User: The target is ferrous iron transport protein A from Eubacteriales: MPLFKAKPGYTGHIKAVSGNEKIRKFLFTLGCSEGEEITLISILANNYIISVKESRYAIDGKMAKAIEIA

The starting binder is an antibody Fv: VH: EVQLVQSGAEVKKPGSSVKVSCKASGGTFSNYTISWVRQAPGQGLEWMGVILILIDMTNYAQKFQGRVTITADESTSTAYMELSSLRSEDTAVYYCARGPKNKGEGTFLYWGQGTLVTVSS VL: NFMLTQPHSVSESPGKTVTISCTRSSGSIESKNLQWYQQRPGSAPTTVIYEGSNRPSGVPDRFSGSIDSSSNSASLTISGLKTEDEADYYCQSYDLSLRSAVFGGGTKLTVL

Co-folded model of the target and the binder:
């Protein structure tokens, strides 16, 4: 399922990253690649606060839809 | 090898606009973020906004919303900050700053030399 | 949303160790989200610590950063203090909810 459908507190591994080339490249820059552990910490005003490689980021719903999880 | 070279000092009248450039070298320009930070005389650092060049997405400090525009030209590896409706309290040194390659917004590793913008009548 | 509070000034003698604090007003201070900048008079800032404790290339190892979760604060420690270390020092964090960088007010370090 895409990460944007997960509830806050979800922790798991990224199965795939979809979307156009720029979206994938941006997410790879954050460390969001296949097999990486990801945590959805909270959702604030359409910002998905994630943790990847021990760093926190705010991504929008379009980016959260591009991250496939268990 | 990383350098951020900014345009020269400017003197502006209240109500006008200023556009400051920041030419980056080293690395692939689109893989980075460029932030703009200003410092009024005798004051601390104040963040203005950021551009995520790869996805052409900007985010501005609430204080500057509606007055600041940040853009980038990938063909020249140059970022720009334009501040409109200038007032005397906008007198400051304006810096551009770049983060590490594999990070989003909010961490600054390299700084431009600064551009003094003086707003006086 | 949060503020970063620094002492206005600190001073210490050459060769000694100084610690500059940075306290976050609300929410938990995070090790991967805390930077320190040095600004000598008339110069642009330079980064001395990023992501809590990392030194950029060229920054001497006598500069170190640490986090204390119990006091919700960060510290910049400068050992073997030199006269060239006399500068303003700023801490900075990123506010994820506002998507904005937050700077501390700055600390003037005087080397006597």
């Amino acid at each position: 399922m895409p990460l944007f459908k997960a509830k806050p507190g979800y922790t798991g591994h990224i199965k795939a990253v979809s979307g156009n080339e720029k979206i994938r490249k941006f997410l790879f820059t954050l460390g969001c690649s296949e097999g990486e552990e990801i945590t959805l910490i909270s959702i604030l005003a359409n910002n998905y606060i994630i943790s990847v490689k021990e760093s926190r980021y705010a991504i929008d719903g379009k980016m959260a839809k591009a991250i496939e999880i268990a | 090898e990383v350098q951020l070279v900014q345009s020269g000092a400017e003197v502006k009248k209240p109500g006008s606009s200023v556009k400051v450039s920041c030419k980056a070298s080293g690395g692939t320009f689109s893989n980075y973020t460029i932030s703009w930070v200003r410092q009024a005389p005798g004051q601390g650092l104040e963040w203005m906004g950021v551009i995520l060049i790869l996805i052409d997405m900007t985010n501005y400090a609430q204080k500057f919303q509606g007055r600041v525009t940040i853009t980038a030209d990938e063909s020249t590896s140059t970022a720009y900050m334009e501040l409109s409706s200038l007032r005397s309290e906008d007198t400051a040194v304006y810096y551009c700053a770049r983060g590490p390659k594999n990070k989003g917004e909010g961490t600054f590793l390299y700084w431009g030399q600064g551009t003094l913008v003086t707003v006086s009548s | 949303n949060f503020m970063l509070t620094q002492p206005h000034s600190v001073s210490e003698s050459p060769g000694k160790t100084v610690t500059i604090s940075c306290t976050r007003s609300s929410g938990s201070i995070e090790s991967k989200n805390l930077q320190w900048y040095q600004q000598r008079p008339g110069s642009a800032p330079t980064t001395v610590i990023y992501e809590g404790s990392n030194r950029p290339s060229g920054v001497p190892d006598r500069f170190s950063g640490s986090i204390d979760s119990s006091s919700n604060s960060a510290s910049l420690t400068i050992s073997g203090l030199k006269t060239e270390d006399e500068a303003d020092y700023y801490c900075q964090s990123y506010d994820l909810s506002l998507r904005s960088a937050v700077f501390g007010g700055g600390t003037k370090l005087t080397v006597l």

Where is the site?

Expert: It spans helical residues, including Lys22, Lys25, Phe26 and Thr29, and strand residues, including Asn47, Ile49 and Ser55 through Asp60. All structures and binding outcomes here are computed, not measured. Numbering is sequential along each chain; binder residues are marked heavy or light, and the rest are the target's.

User: Heavy Lys103 in CDR-H3 hydrogen-bonds to Ser55. What is the expected effect of K103R?

Expert: It is expected to diminish binding. No reliable pose emerges, so the cause is unclear.

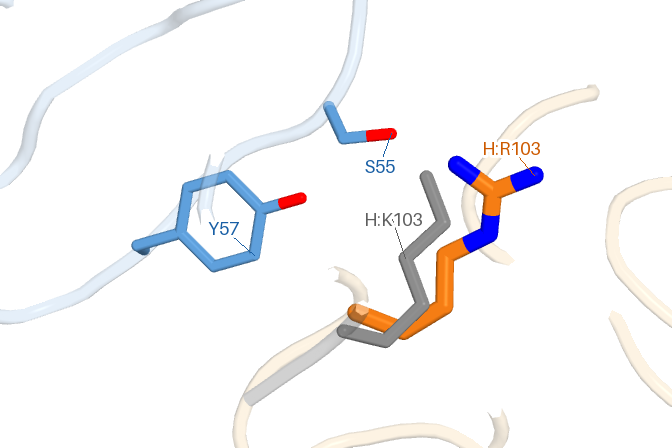
Heavy K103R, with the old side chain gray, the new one orange, and target Ser55 and Tyr57 blue. These views use one predicted model apiece and draw its polar contacts as dashes; the description keeps to bonds found in a majority of the models.

User: Heavy Leu54 in CDR-H2 rests against Lys22, Lys25 and Phe26. Would L54I bind less well?

Expert: No, about as well in the prediction. Similar in size and greasiness, isoleucine keeps those contacts. The start remains the working design.

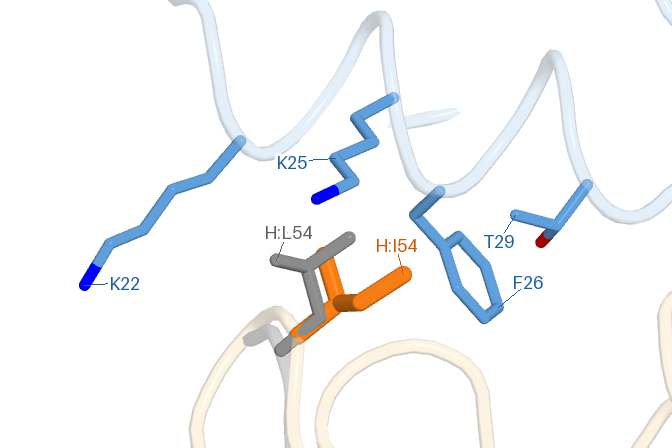
Heavy L54I with target Lys22, Lys25 and Phe26.

User: Heavy Ile55 contacts Phe26 and Met63. Which way does affinity move with I55W?

Expert: Downward, as modelled. The pose is uncertain; tryptophan may be too bulky here.

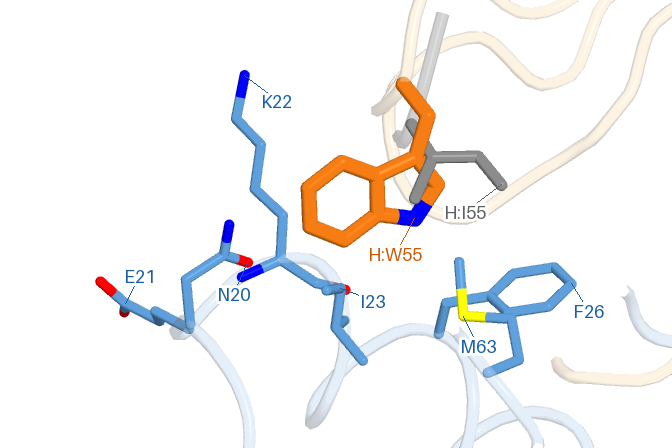
Heavy I55W overlaid on the earlier pose, with target Phe26 and Met63.

User: Light Asn33 in CDR-L1 has no steady contact. Is binding impaired by N33E?

Expert: Not at all; predicted binding is enhanced. The glutamate takes over light Glu30's salt bridge to Arg56, perhaps from a better position, although heavy Asn31 loses its hydrogen bond to Lys25. This becomes the working design.

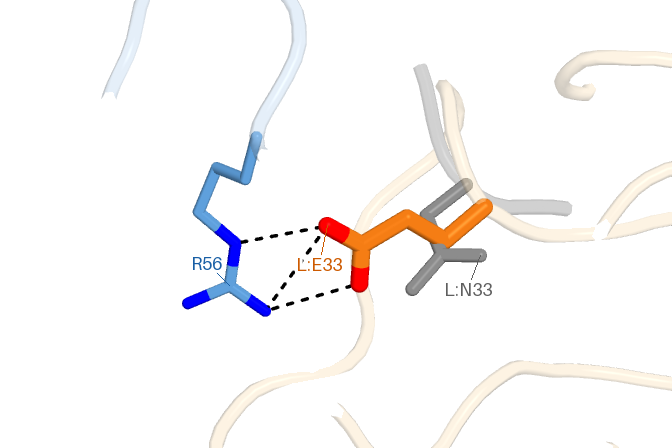
Light N33E with target Arg56.

User: What happens when heavy I55F replaces the isoleucine against Phe26 and Met63?

Expert: Predicted binding deteriorates sharply, with no dependable pose. As with tryptophan, an aromatic ring may not fit.

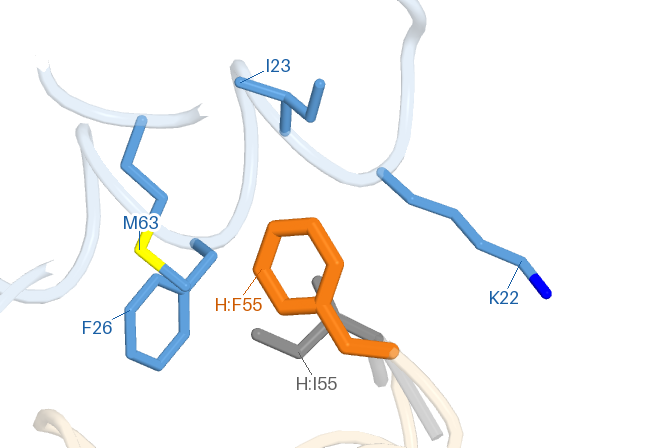
Heavy I55F with target Phe26 and Met63.

User: Light Glu33 pairs with Arg56. What effect is expected from E33Q?

Expert: Binding is expected to diminish greatly. The pose is unresolved, but glutamine keeps the shape without the charge, suggesting that the charge matters.

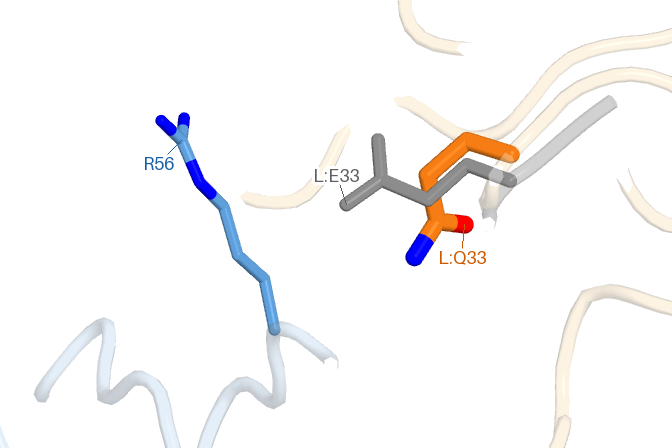
Light E33Q with target Arg56.

User: Light Lys32 grazes Glu54 and Ser55. Would K32F bind less well than the working design?

Expert: Yes, far less well by prediction, with no settled pose. Such faint original contacts don't explain the drop.

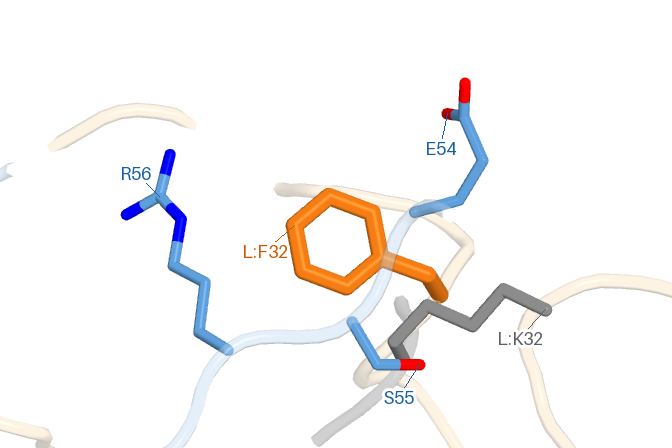
Light K32F with target Glu54, Ser55 and Arg56.

User: Heavy Asn31 in CDR-H1 now lacks a steady partner, and heavy Gly104 brushes Leu30 and Tyr57. Where does affinity move with N31A/G104Y?

Expert: Steeply downward in the model, without a reliable pose. Tyrosine might crowd the interface, but neither substitution is tested alone.

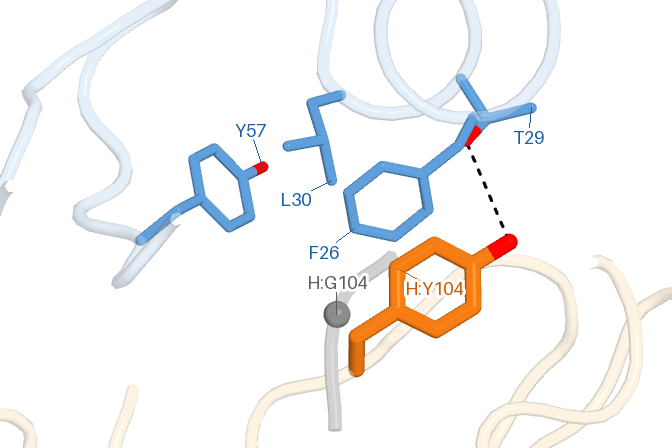
Heavy G104Y with target Leu30 and Tyr57.

User: Light Arg99 in CDR-L3 lies against Asn47 and Ala58, hydrogen-bonding to the latter's backbone. Does R99M impair binding?

Expert: Yes, predicted binding is badly impaired. The pose is uncertain; methionine's inability to donate that hydrogen bond may contribute.

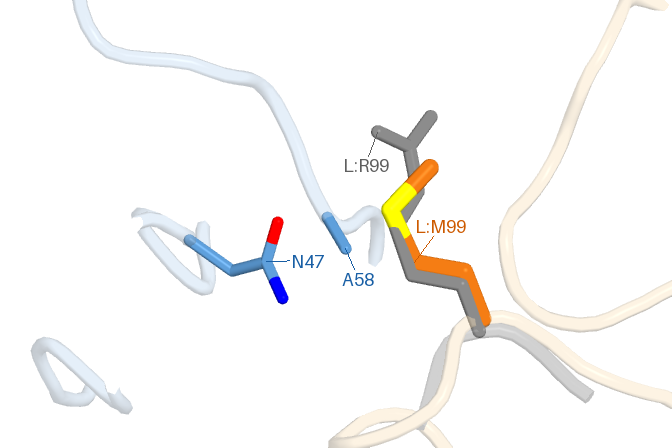
Light R99M with target Asn47 and Ala58.

User: Heavy Leu54 meets Lys22, Lys25 and Phe26, while light Arg99 meets Asn47 and Ala58. What happens with heavy L54W/light R99W?

Expert: Computed binding deteriorates greatly, and no clear pose emerges. Either large ring could be responsible.

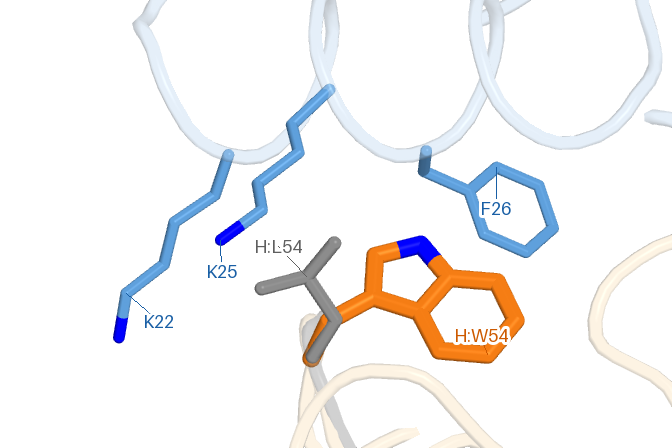
Heavy L54W overlaid on the earlier pose, with target Lys22, Lys25 and Phe26.

User: Heavy Gly104 skims Leu30 and Tyr57, and light Glu33 pairs with Arg56. What should I expect from heavy G104N/light E33N?

Expert: Binding is expected to diminish. Heavy Asn104 only grazes Tyr57, and the Arg56 bridge returns to light Glu30. Undoing light N33E plausibly hurts, though heavy G104N may contribute.

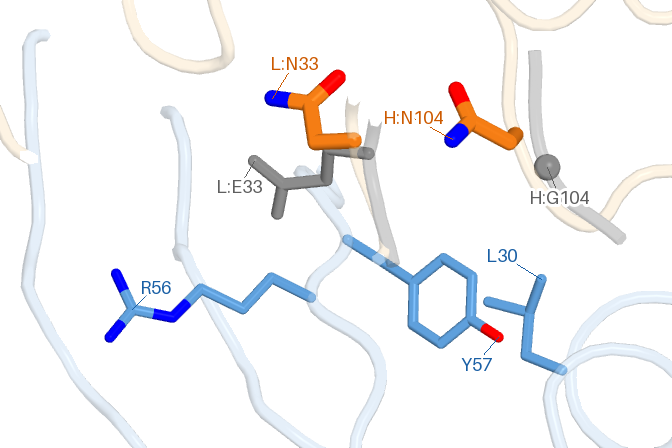
Heavy G104N/light E33N with target Leu30, Arg56 and Tyr57.

User: Heavy Met57 in CDR-H2 just reaches Asp60, and heavy Lys101 in CDR-H3 has no stable contact. Would M57T/K101I bind less well?

Expert: No, it is predicted to bind better. Heavy Thr57 has no steady partner, while heavy Ile101 settles against Phe26 and Thr29, and heavy Asn31 regains Lys25. A nonpolar side chain may suit this lysine-bearing helix better than another positive charge, though neither substitution is isolated. Both join the working design.

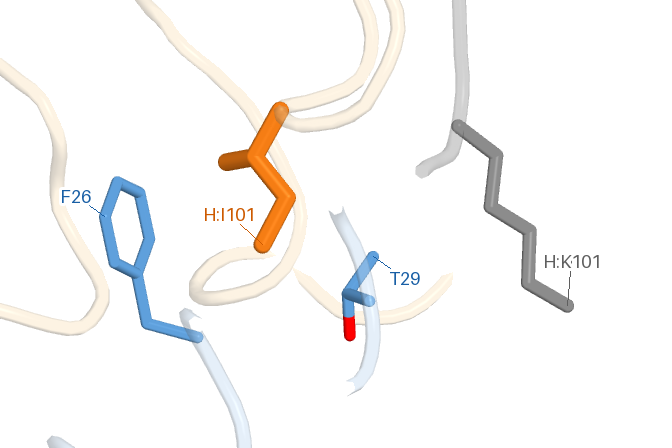
Heavy K101I with target Phe26 and Thr29, the old binder overlaid on the new pose.

User: Heavy Leu54 touches Lys22, Lys25 and Phe26; light Ser97 makes a backbone hydrogen bond to Asn47. Which way does heavy L54Y/light S97M move affinity?

Expert: Downward, by prediction. The tyrosine loses Phe26, and the methionine trades the hydrogen bond for contact with Leu44 and Ile49. Either loss could matter.

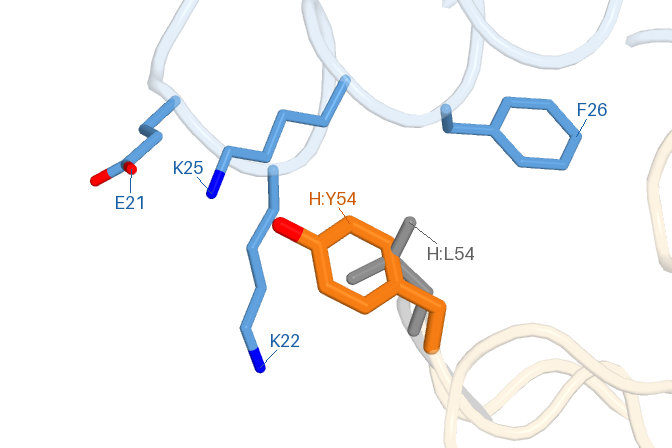
Heavy L54Y with target Lys22, Lys25 and Phe26.

User: Neither heavy Ser30 in CDR-H1 nor heavy Lys103 currently has a steady contact. Is binding impaired by S30E/K103R?

Expert: No, modelled binding is enhanced. Heavy Glu30 forms salt bridges with Lys22 and Lys25, while heavy Arg103 hydrogen-bonds to Arg56's backbone and leans on Tyr57. Since K103R alone ranks below the start, either the glutamate drives the gain or the arginine benefits from its changed surroundings. Both are carried forward.

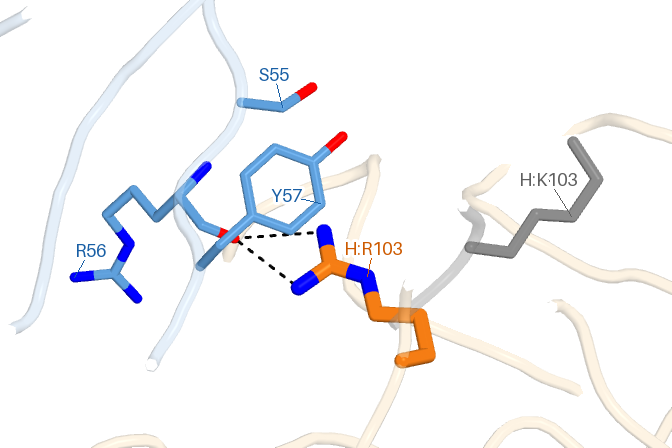
Heavy K103R with target Arg56 and Tyr57, the old binder overlaid on the new pose.

User: Heavy Asn31 hydrogen-bonds to Lys25. Light Leu96 nestles against Ile49, Arg56 and Ala58, with a backbone hydrogen bond to Asn47. What happens with heavy N31A/light L96Y?

Expert: Predicted binding deteriorates severely. Alanine loses the Lys25 bond, tyrosine touches Tyr57 instead of Ala58, and heavy Leu52 loses Phe26. The ring may shift the fit, but the substitutions' effects can't be separated.

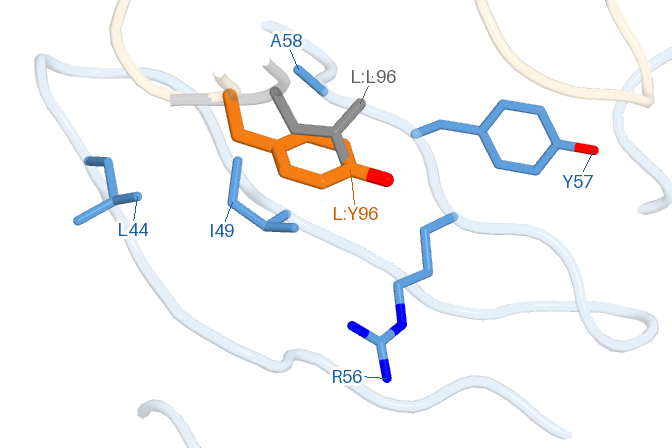
Light L96Y with target Ile49, Arg56 and Tyr57.

User: Heavy Asn102 contacts Thr29 and Tyr57, and light Glu33 still pairs with Arg56. What is the expected effect of heavy N102V/light E33W?

Expert: Greatly diminished binding is expected, with no trustworthy pose. Removing the charge is a likely cause, though valine may also hurt.

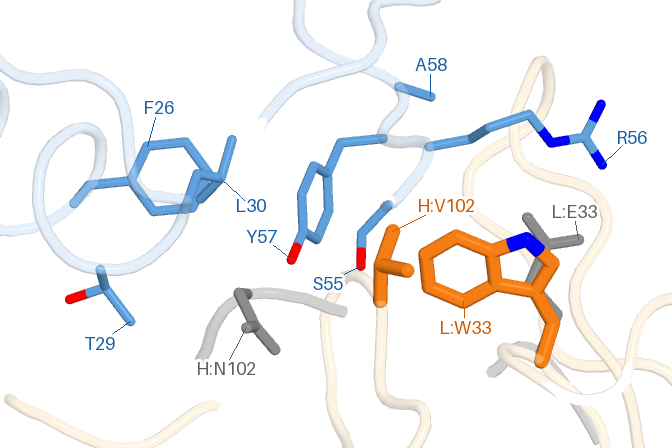
Heavy N102V/light E33W overlaid on the earlier pose, with target Thr29, Arg56 and Tyr57.

User: Would light L96W, replacing the leucine against Ile49, Arg56 and Ala58, bind less well?

Expert: Yes, far less well, as computed. Tryptophan adds Tyr57 but loses the backbone bond to Asn47, and heavy Asn31 and heavy Leu54 lose Lys25 and Lys22, respectively. Its bulk may displace the binder.

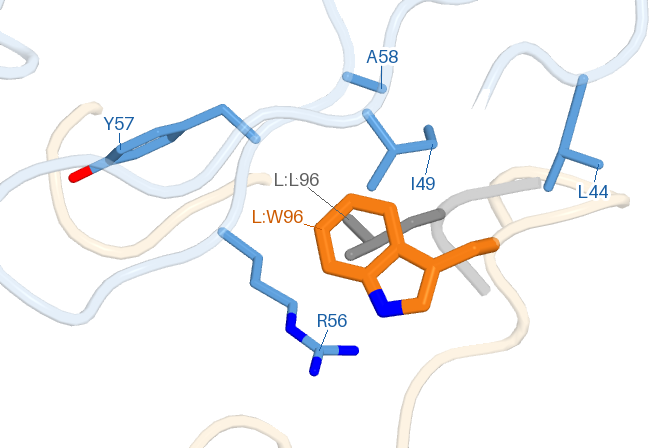
Light L96W with target Ile49, Arg56, Tyr57 and Ala58.

User: Heavy Glu30 bridges Lys22 and Lys25, while heavy Thr57 lacks a partner. Where does affinity go with E30Q/T57R?

Expert: Downward in the prediction. The glutamine only brushes the lysines, and the arginine's new salt bridge to Asp60 apparently fails to compensate.

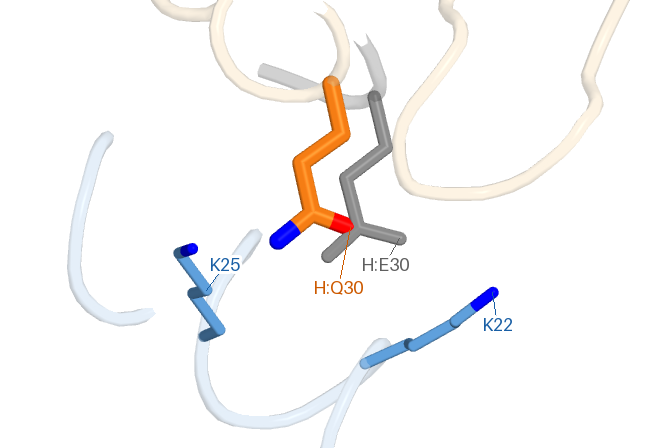
Heavy E30Q with target Lys22 and Lys25.

User: Which design ranks highest, and what does this target want?

Expert: The design with heavy S30E/M57T/K101I/K103R and light N33E, predicted to bind far better than the start: VH: EVQLVQSGAEVKKPGSSVKVSCKASGGTFENYTISWVRQAPGQGLEWMGVILILIDTTNYAQKFQGRVTITADESTSTAYMELSSLRSEDTAVYYCARGPINRGEGTFLYWGQGTLVTVSS VL: NFMLTQPHSVSESPGKTVTISCTRSSGSIESKELQWYQQRPGSAPTTVIYEGSNRPSGVPDRFSGSIDSSSNSASLTISGLKTEDEADYYCQSYDLSLRSAVFGGGTKLTVL

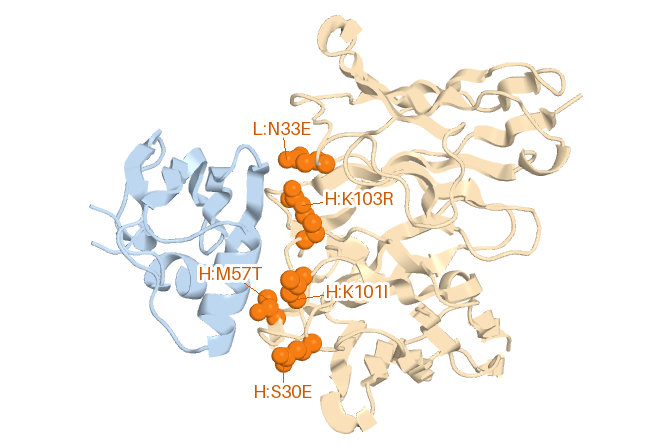
The final complex, with the target pale blue, the binder pale orange and side chains differing from the start as orange spheres.

The predictions favor acidic side chains facing the target's positive charges: glutamate at light 33 for Arg56 and, on evidence from paired substitutions, at heavy 30 for Lys22 and Lys25. They favor medium-sized aliphatic residues at heavy 52, 54, 55 and 101 along the helix bearing Phe26 and Thr29, and at light 96 against Ile49.

Polar residues complete the modelled interface: heavy Asn31 at Lys25, heavy Asn102 and heavy Arg103 around Tyr57, and light Ser97 and light Arg99 at Asn47, although arginine at heavy 103 shows no benefit alone.

The predictions argue against neutralizing those glutamates, replacing light Arg99 with a nonpolar residue, or putting aromatic rings at heavy 55, light 32 or light 96. Rings at heavy 54 and 104 are also suspect, but appear only alongside other substitutions.